Target, a phosphoesterase from Bacillota: MKILVVSDTHRYQGNFYELLETLDDIDYVIHCGDVEGCEDEMESVCNVPFVAVAGNNDWCSFLPRERVLELCGHRIFVTHGHMYNVSSGLWRIIDEAKDRECDIALFGHTHRPTYSTDGKLQIMNPGSISLPRQSSGKPTYGILELKEDGNAVCELHEME

Starting nanobody, numbered sequentially: QVQLQESGGGLVQAGGSLRLSCAASERTSRLMVMGWFRQGPGKEREFAAAILLYNGRTYYADSVKGRFTISRDNDKNTVYLQMNSLKPDDTAVYYCAADTKLGRRLQYTASKYEYWGQGTQVTVSS

The predicted pose of the binder on its target:
């Protein structure tokens, strides 16, 4: 299973739509928050399952603030990250993911792509596909591949 | 529910031109792609051209590339197919199609379009 992980679209969905039309073999989409009212539009455009969580700018949304997804034998913690002060470090999100018995944690908020591990736990922030803040200035996304052998591979990508 | 209305078909001599129009009456869904398919006598329906409505990118079948141009008006509810240098083999019923989804290479596949017009006949005489 190949999962497209995006975050922080902030009403600027153009690059997300380009990923949908250009990437091969996407089976699932996870959005880590700050959709700003566009979650129904983005879901309607996807020809695969789309799930999202509410970010700090999604105060009027019906989206859950966080999710635990069970996919291909993995437990995936999805949060925007603002409630765990992810700009100051990852220990709070790590503790929460472990308390929920997750082996993968996905977050956003910082607009900076990040990958880290703690034991078996993999932690990934795809950065922003719309409003990047890392020095390259390029839109970013993540690919989470859940393999048949039970391994999970996280990859961070810049749009060309 | 989206309704598509084609117009502009007719009879033309080989080497001539026609411009097809397709108006979409959008009700509840944002269209992401519009395109043209055609079905000649005794043939299967085939892809001719498509345009992505979010960025304007266009796609053409090899058989029409360089002769046909798909375009869209500023309100994005009407698409056009300018058909130049027409050949007898271009004789077909031309169908407008639209869909709300994006995906890798989906624009080429008739079964991936949810909304269809009734078709307009184009006849190219020798």
């Amino acid at each position: 299973m190949k999962i497209l992980v995006v975050s922080d679209t902030h009403r600027y969905q153009g690059n997300f739509y380009e990923l949908l039309e250009t990437l091969d073999d996407i089976d699932y989409v996870i959005h880590c928050g700050d959709v700003e009212g566009c979650e129904d539009e983005m879901e309607s455009v996807c020809n695969v399952p789309f799930v999202a969580v509410a970010g700090n700018n999604d105060w009027c949304s019906f989206l859950p603030r966080e999710r635990v997804l069970e996919l291909c034998g993995h437990r995936i913690f999805v949060t925007h990250g603002h409630m765990y002060n992810v700009s100051s470090g990852l220990w709070r999100i790590i503790d929460e993911a472990k308390d929920r018995e997750c082996d993968i944690a996905l977050f956003g908020h910082t607009h900076r792509p990040t990958y880290s591990t703690d034991g078996k736990l993999q932690i990934m922030n795809p950065g922003s596909i719309s409003l990047p803040r890392q020095s390259s200035g390029k839109p970013t996304y993540g690919i989470l591949e859940l393999k048949e052998d039970g391994n999970a591979v996280c990859e961070l990508h810049e749009m060309e | 529910q989206v309704q598509l209305q084609e117009s502009g078909g007719g009879l033309v001599q080989a080497g001539g031109s026609l411009r097809l129009s397709c108006a979409a009456s959008e009700r509840t869904s944002r269209l992401m792609v519009m395109g043209w398919f055609r079905q000649g006598p005794g043939k299967e329906r085939e892809f001719a051209a498509a345009i992505l409505l979010y960025n304007g990118r266009t796609y053409y079948a090899d058989s029409v590339k360089g002769r046909f141009t798909i375009s869209r008006d500023n309100d994005k509810n009407t698409v056009y197919l300018q058909m130049n240098s027409l050949k007898p083999d271009d004789t077909a019923v031309y169908y407008c199609a639209a869909d709300t989804k994006l995906g890798r290479r989906l624009q080429y596949t008739a079964s991936k379009y949810e909304y269809w017009g009734q078709g307009t006949q184009v006849t190219v005489s020798s």

All structures and effects were computed by prediction, and none was measured.

## Mutant 1

Tryptophan in place of Tyr54 (CDR2), arginine in place of Asp99 and aspartate in place of Thr109 (both CDR3) together seemed to enhance predicted affinity. Trp54 lost tyrosine's hydrogen bonds but still packed against the target's Tyr17 and Glu21. Arg99, replacing an acid with no steady contact, took over the salt bridge to target Glu21 from the binder's Arg57, plausibly improving charge complementarity. Position 109 made no lasting contact either way. This mutant became the template.

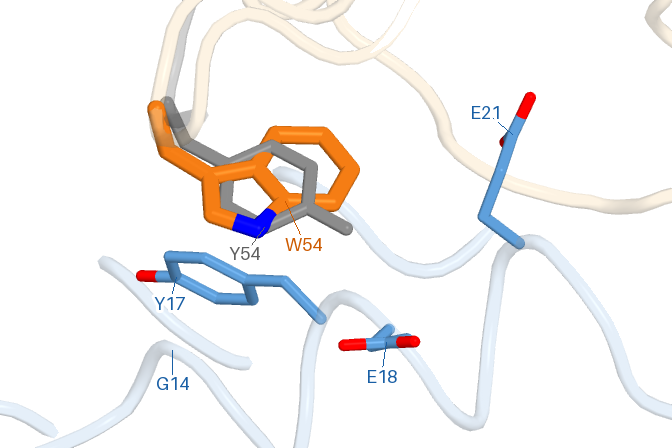
Tryptophan (orange) in place of Tyr54 (gray), with target Gly14, Tyr17, Glu18 and Glu21 (blue). The close-ups each come from a single predicted structure, whose polar contacts are dashed; some don't hold up in repeat predictions, and the text doesn't count them.

## Mutant 2

Compared with the template, the binder carrying arginine in place of Gly103, glycine in place of Arg105 and leucine in place of Lys112 (all CDR3) showed a large loss of predicted affinity. Arg103 kept its backbone hydrogen bond to target Glu21, and Gly105 gained one. However, the binder's Arg104 switched its backbone bond from target Glu21 to Leu20, and binder Gln107 lost its bond to that glutamate's backbone, suggesting a displaced loop. Position 112 stayed off the interface.

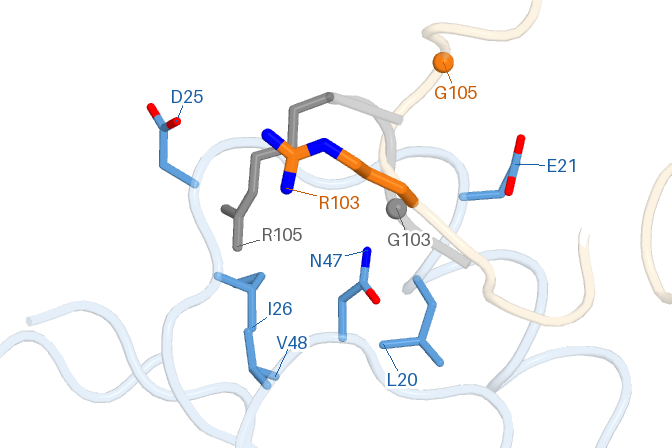
Arginine in place of Gly103 and glycine in place of Arg105, with target Leu20, Glu21 and Asp25.

## Mutant 3

With serine in place of Asn55 (CDR2), alanine in place of Arg99 and leucine in place of Gln107 (CDR3), the complex showed severely impaired predicted binding. No reliable pose emerged. Asn55 had been peripheral, but Arg99 and Gln107 had both engaged target Glu21, and their nonpolar replacements may have left its charge poorly compensated.

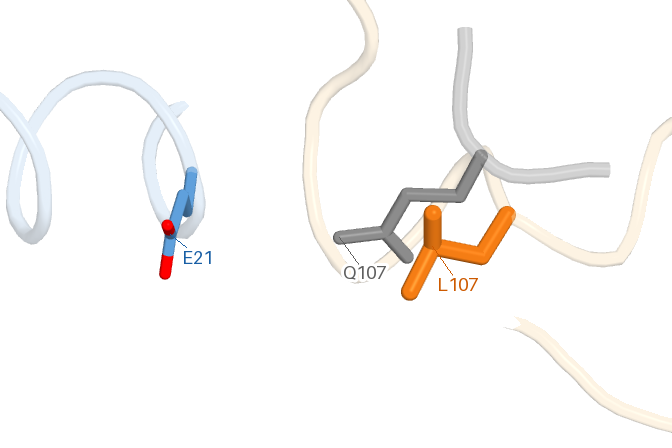
Leucine in place of Gln107, with target Glu21.

## Mutant 4

The variant with lysine in place of Arg30 (CDR1), phenylalanine in place of Leu102 and threonine in place of Leu106 was predicted to bind far more weakly than the template. Its position was uncertain. Arg30 had paired with target Glu41, and Leu106 had rested on target Asn47. Leu102 had filled a hydrophobic patch of target Tyr17, Leu20 and Val45, where a rigid ring might fit poorly.

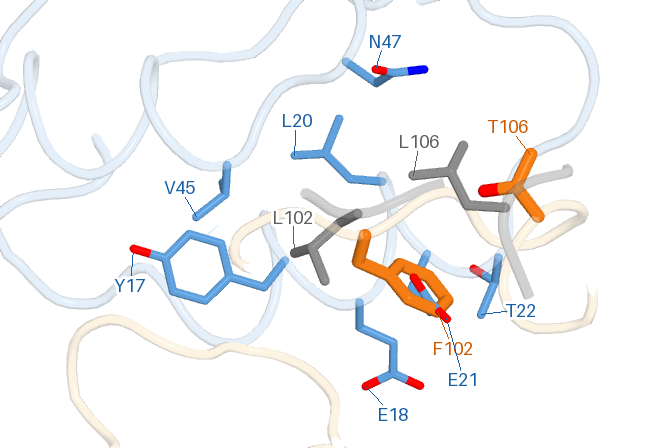
Phenylalanine in place of Leu102 and threonine in place of Leu106, overlaid on the template's pose, with target Tyr17, Leu20, Val45 and Asn47.

## Mutant 5

Arginine in place of Gly103, arginine in place of Leu106 and proline in place of Ala110 seemed to diminish predicted affinity sharply. Arg103 packed against target Asn47, which position 106 released, while position 110 remained uninvolved. Binder residues 103, 104 and 107 lost hydrogen bonds to target Glu21, again suggesting loop distortion.

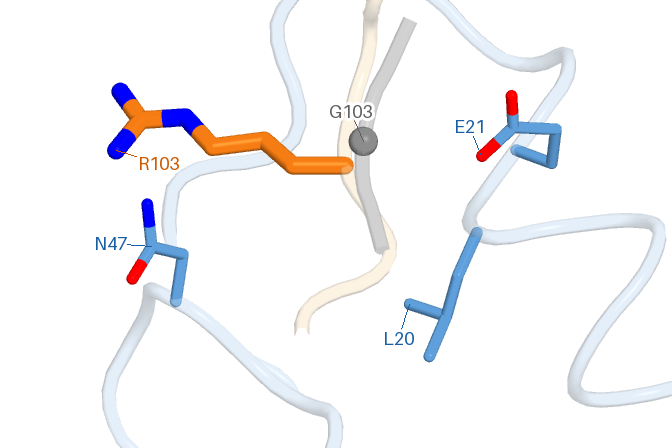
Arginine in place of Gly103, with target Leu20, Glu21 and Asn47.

## Mutant 6

Relative to the template, the binder carrying arginine in place of Lys101, tyrosine in place of Leu102 and lysine in place of Arg105 showed a steep drop in computed affinity. It could not be placed reliably. Lys101 had hydrogen-bonded to the backbone of target Ser44 and Cys46, whereas Arg105 only grazed the target. Charge was conserved, so bulk at 101 or 102 was a plausible cause.

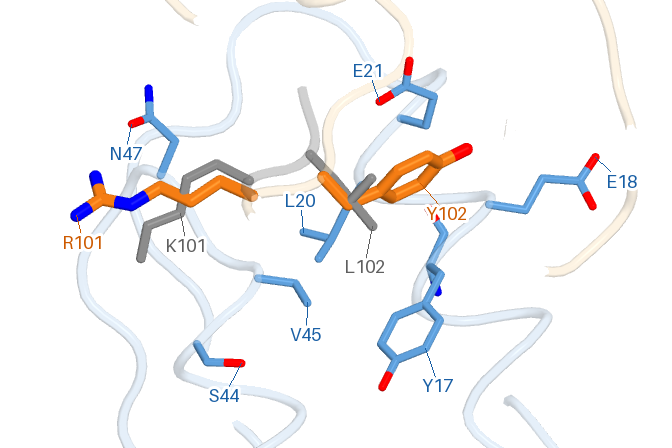
Tyrosine in place of Leu102 and arginine in place of Lys101, overlaid on the template's pose, with target Tyr17, Leu20, Ser44 and Val45.

## Mutant 7

With tyrosine in place of Trp54, serine in place of Gly103 and histidine in place of Gln107, modelled binding was greatly impaired. No dependable pose was found. All three positions had contacted target Glu21. Tyrosine had been accommodated in the starting design, casting more suspicion on the CDR3 mutations.

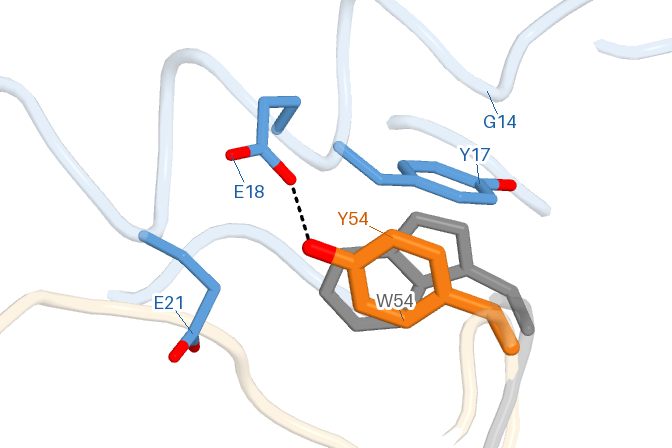
Tyrosine in place of Trp54, with target Gly14, Tyr17, Glu18 and Glu21.

## Mutant 8

The variant with tyrosine in place of Trp54, alanine in place of Arg99 and lysine in place of Gln107 was predicted to bind about as well as the template. Tyr54 packed similarly and hydrogen-bonded to target Glu18. Ala99 gave up the salt bridge to target Glu21, but Lys107 supplied one, suggesting that the positive charge could come from either position. The template was retained.

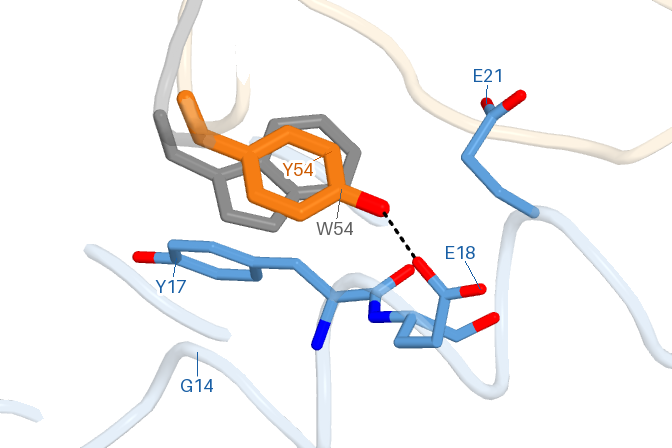
Tyrosine in place of Trp54, with target Tyr17, Glu18 and Glu21.

## Mutant 9

Tryptophan in place of Tyr59 (CDR2), tryptophan in place of Arg99 and serine in place of Gly103 seemed to reduce predicted affinity greatly. Position 59 stayed marginal. Trp99 packed against target Asn47 instead of pairing with Glu21, and Ser103 lost glycine's backbone bond to that glutamate. A renewed salt bridge from binder Arg57 to target Glu21 apparently could not compensate.

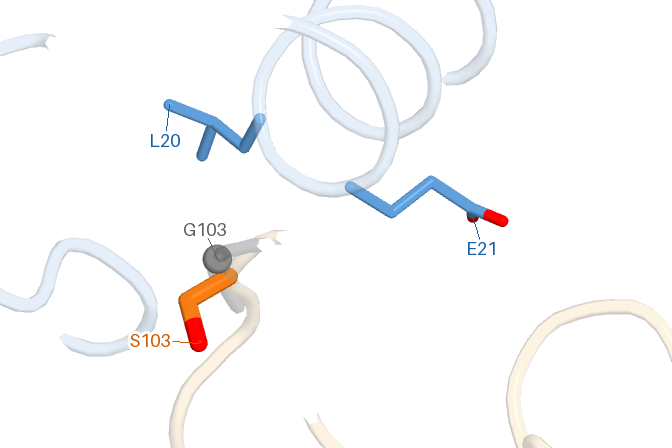
Serine in place of Gly103, with target Leu20 and Glu21.

## Mutant 10

Compared with the template, the binder carrying proline in place of Ser29 (CDR1), serine in place of Asn55 and arginine in place of Gln107 gained predicted affinity. Positions 29 and 55 made little or no contact, before or after. Arg107 preserved glutamine's hydrogen bond to the backbone of target Glu21 and added a salt bridge, the likeliest source of the gain. This mutant became the template.

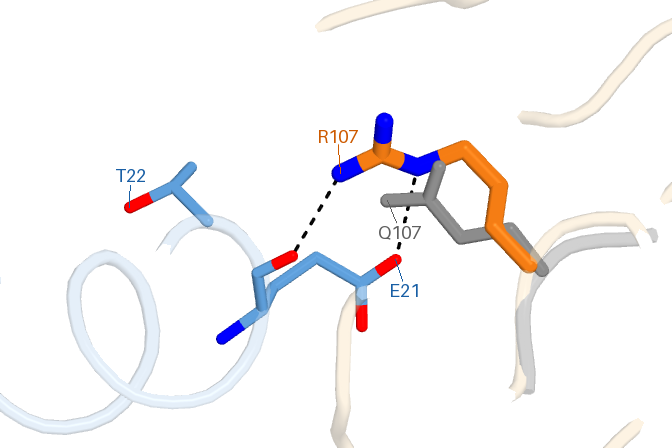
Arginine in place of Gln107, with target Glu21 and Thr22.

## Mutant 11

With phenylalanine in place of Met32 (CDR1), lysine in place of Leu52 (CDR2) and proline in place of Ser55, predicted binding was badly impaired. The pose became uncertain. Met32 had packed against target Tyr17 and Val45, and Leu52 against target Glu21. A ring or charge may have disrupted this packing, or proline may have strained CDR2.

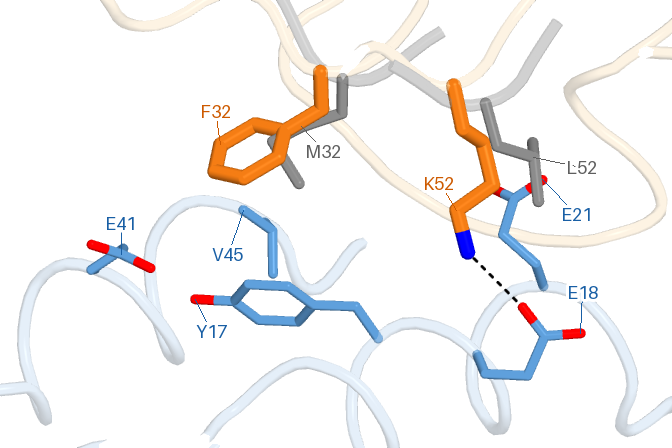
Phenylalanine in place of Met32 and lysine in place of Leu52, with target Tyr17, Glu21 and Val45.

## Mutant 12

The variant with glutamate in place of Ser55, aspartate in place of Arg57 and lysine in place of Leu106 was expected to bind much more weakly than the template. It lacked a credible pose. Arg57 had formed a salt bridge with target Glu18, which Ser55 also brushed, so the new acids probably met repulsion. Leu106's packing against target Asn47 was also at stake.

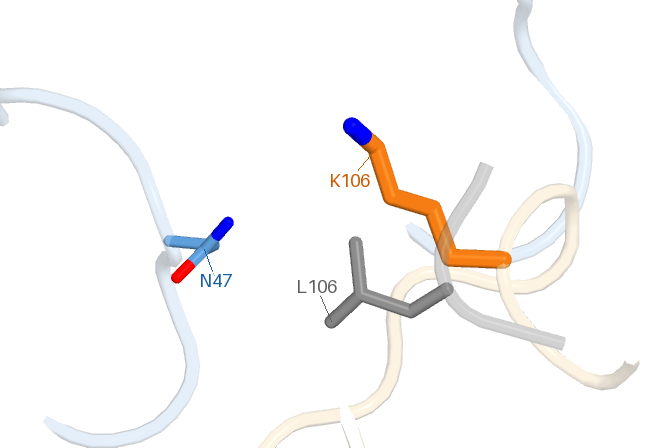
Lysine in place of Leu106, overlaid on the template's pose, with target Asn47.

## Mutant 13

Leucine in place of Tyr59, glycine in place of Arg105 and proline in place of Ala110 seemed to enhance predicted affinity. Position 59 remained marginal, position 110 stayed clear, and Gly105 gave up a salt bridge to target Asp25. Binder Trp54 and Arg107 gained packing against target Glu18 and Glu21, respectively, but the mutated residues' own contacts did not explain the improvement. This mutant became the template.

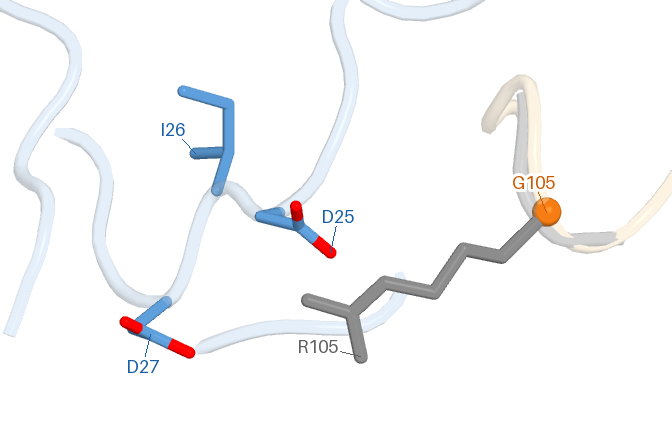
Glycine in place of Arg105, with target Asp25, Ile26 and Asp27.

## Mutant 14

Against the template, the binder carrying alanine in place of Trp54, arginine in place of Leu102 and phenylalanine in place of Arg104 showed a major loss of modelled affinity. No trustworthy pose remained. The mutations removed the ring covering target Gly14, Tyr17, Glu18 and Glu21, charged a hydrophobic anchor, and eliminated the salt bridge to target Asp24. Any of these could have contributed.

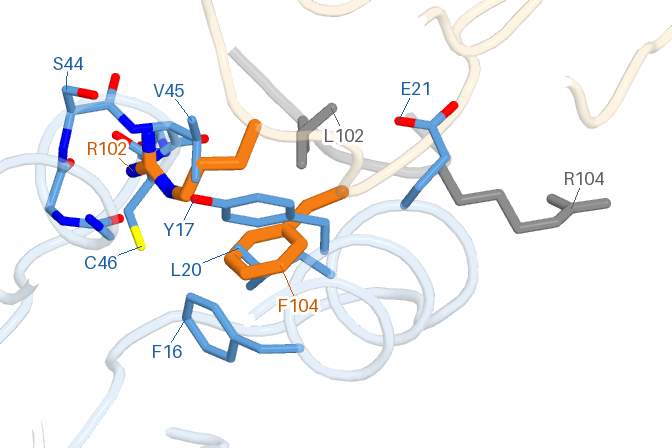
Arginine in place of Leu102 and phenylalanine in place of Arg104, overlaid on the template's pose, with target Tyr17, Leu20, Glu21 and Val45.

## Mutant 15

With histidine in place of Gly103, glutamine in place of Leu106 and lysine in place of Arg107, computed binding was strongly impaired. His103 kept its bond to target Glu21 and reached Asn47, which Gln106 left. Binder Arg104's backbone bond again shifted to target Leu20, and Lys107 only skimmed Glu21. Since lysine had formed a salt bridge in mutant 8, loop displacement was a plausible explanation.

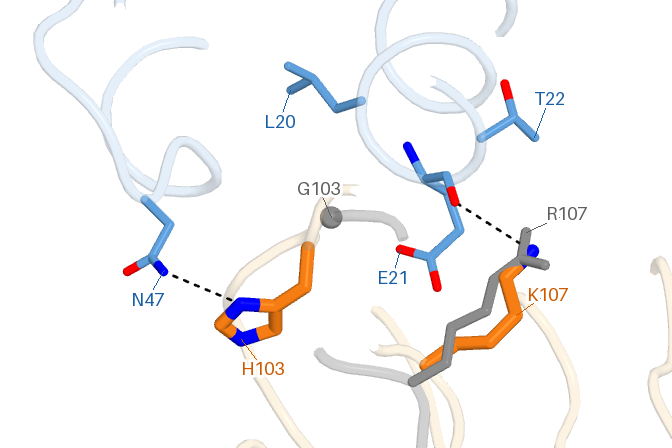
Histidine in place of Gly103 and lysine in place of Arg107, with target Leu20, Glu21 and Asn47.

## Mutant 16

The variant with leucine in place of Met32, threonine in place of Arg57 and alanine in place of Thr100 (CDR3) was predicted to bind far more weakly than the template. Leu32 kept target Val45 but lost Tyr17, and Thr57 lost the salt bridge to target Glu18. Position 100 stayed marginal, so those losses were the likelier causes.

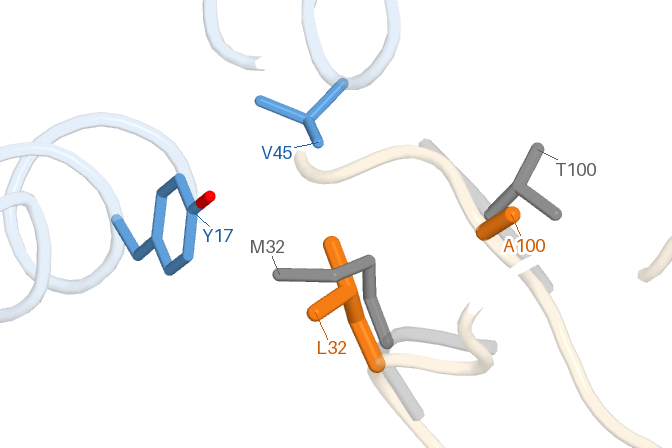
Leucine in place of Met32 and alanine in place of Thr100, with target Tyr17 and Val45.

## Final design and target preferences

Mutant 13, which also carried the mutations of mutants 1 and 10, was best overall, with a confidently modelled interface and far better predicted binding than the starting nanobody.

Final sequence: QVQLQESGGGLVQAGGSLRLSCAASERTPRLMVMGWFRQGPGKEREFAAAILLWSGRTLYADSVKGRFTISRDNDKNTVYLQMNSLKPDDTAVYYCAARTKLGRGLRYDPSKYEYWGQGTQVTVSS

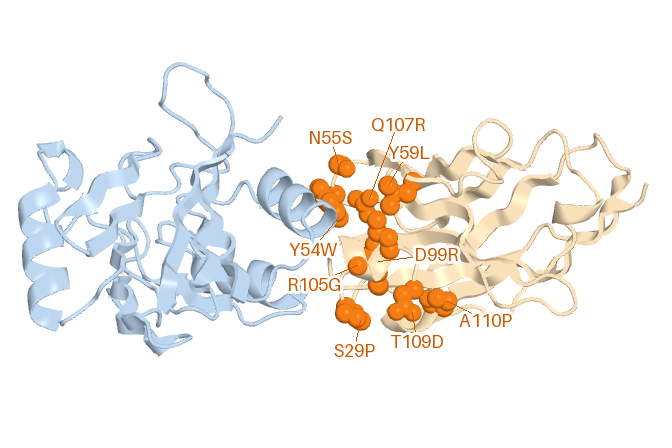
The final complex, with the target pale blue, the binder pale orange and side chains differing from the start as orange spheres.

The predictions favored positive charges facing the target's acidic residues: binder Arg99 and Arg107 at Glu21, Arg57 at Glu18, Arg104 at Asp24 and Arg30 at Glu41. They also favored nonaromatic hydrophobic side chains, binder Met32 and Leu102, against target Tyr17 and Val45. An aromatic at binder position 54 and Leu52 packed against target Glu21, while binder Lys101 bonded to the backbone of target Ser44.

Glycine was preferred at binder position 103, probably because it let CDR3 hold its backbone bonds to target Glu21. Every mutant replacing Gly103, Leu102, Met32, Arg57 or Leu106 fared far worse, although no mutation was tested alone. The predictions thus argued against side chains at 103, rings or charges at 102, acids near target Glu18, and leaving target Glu21 without a positive partner.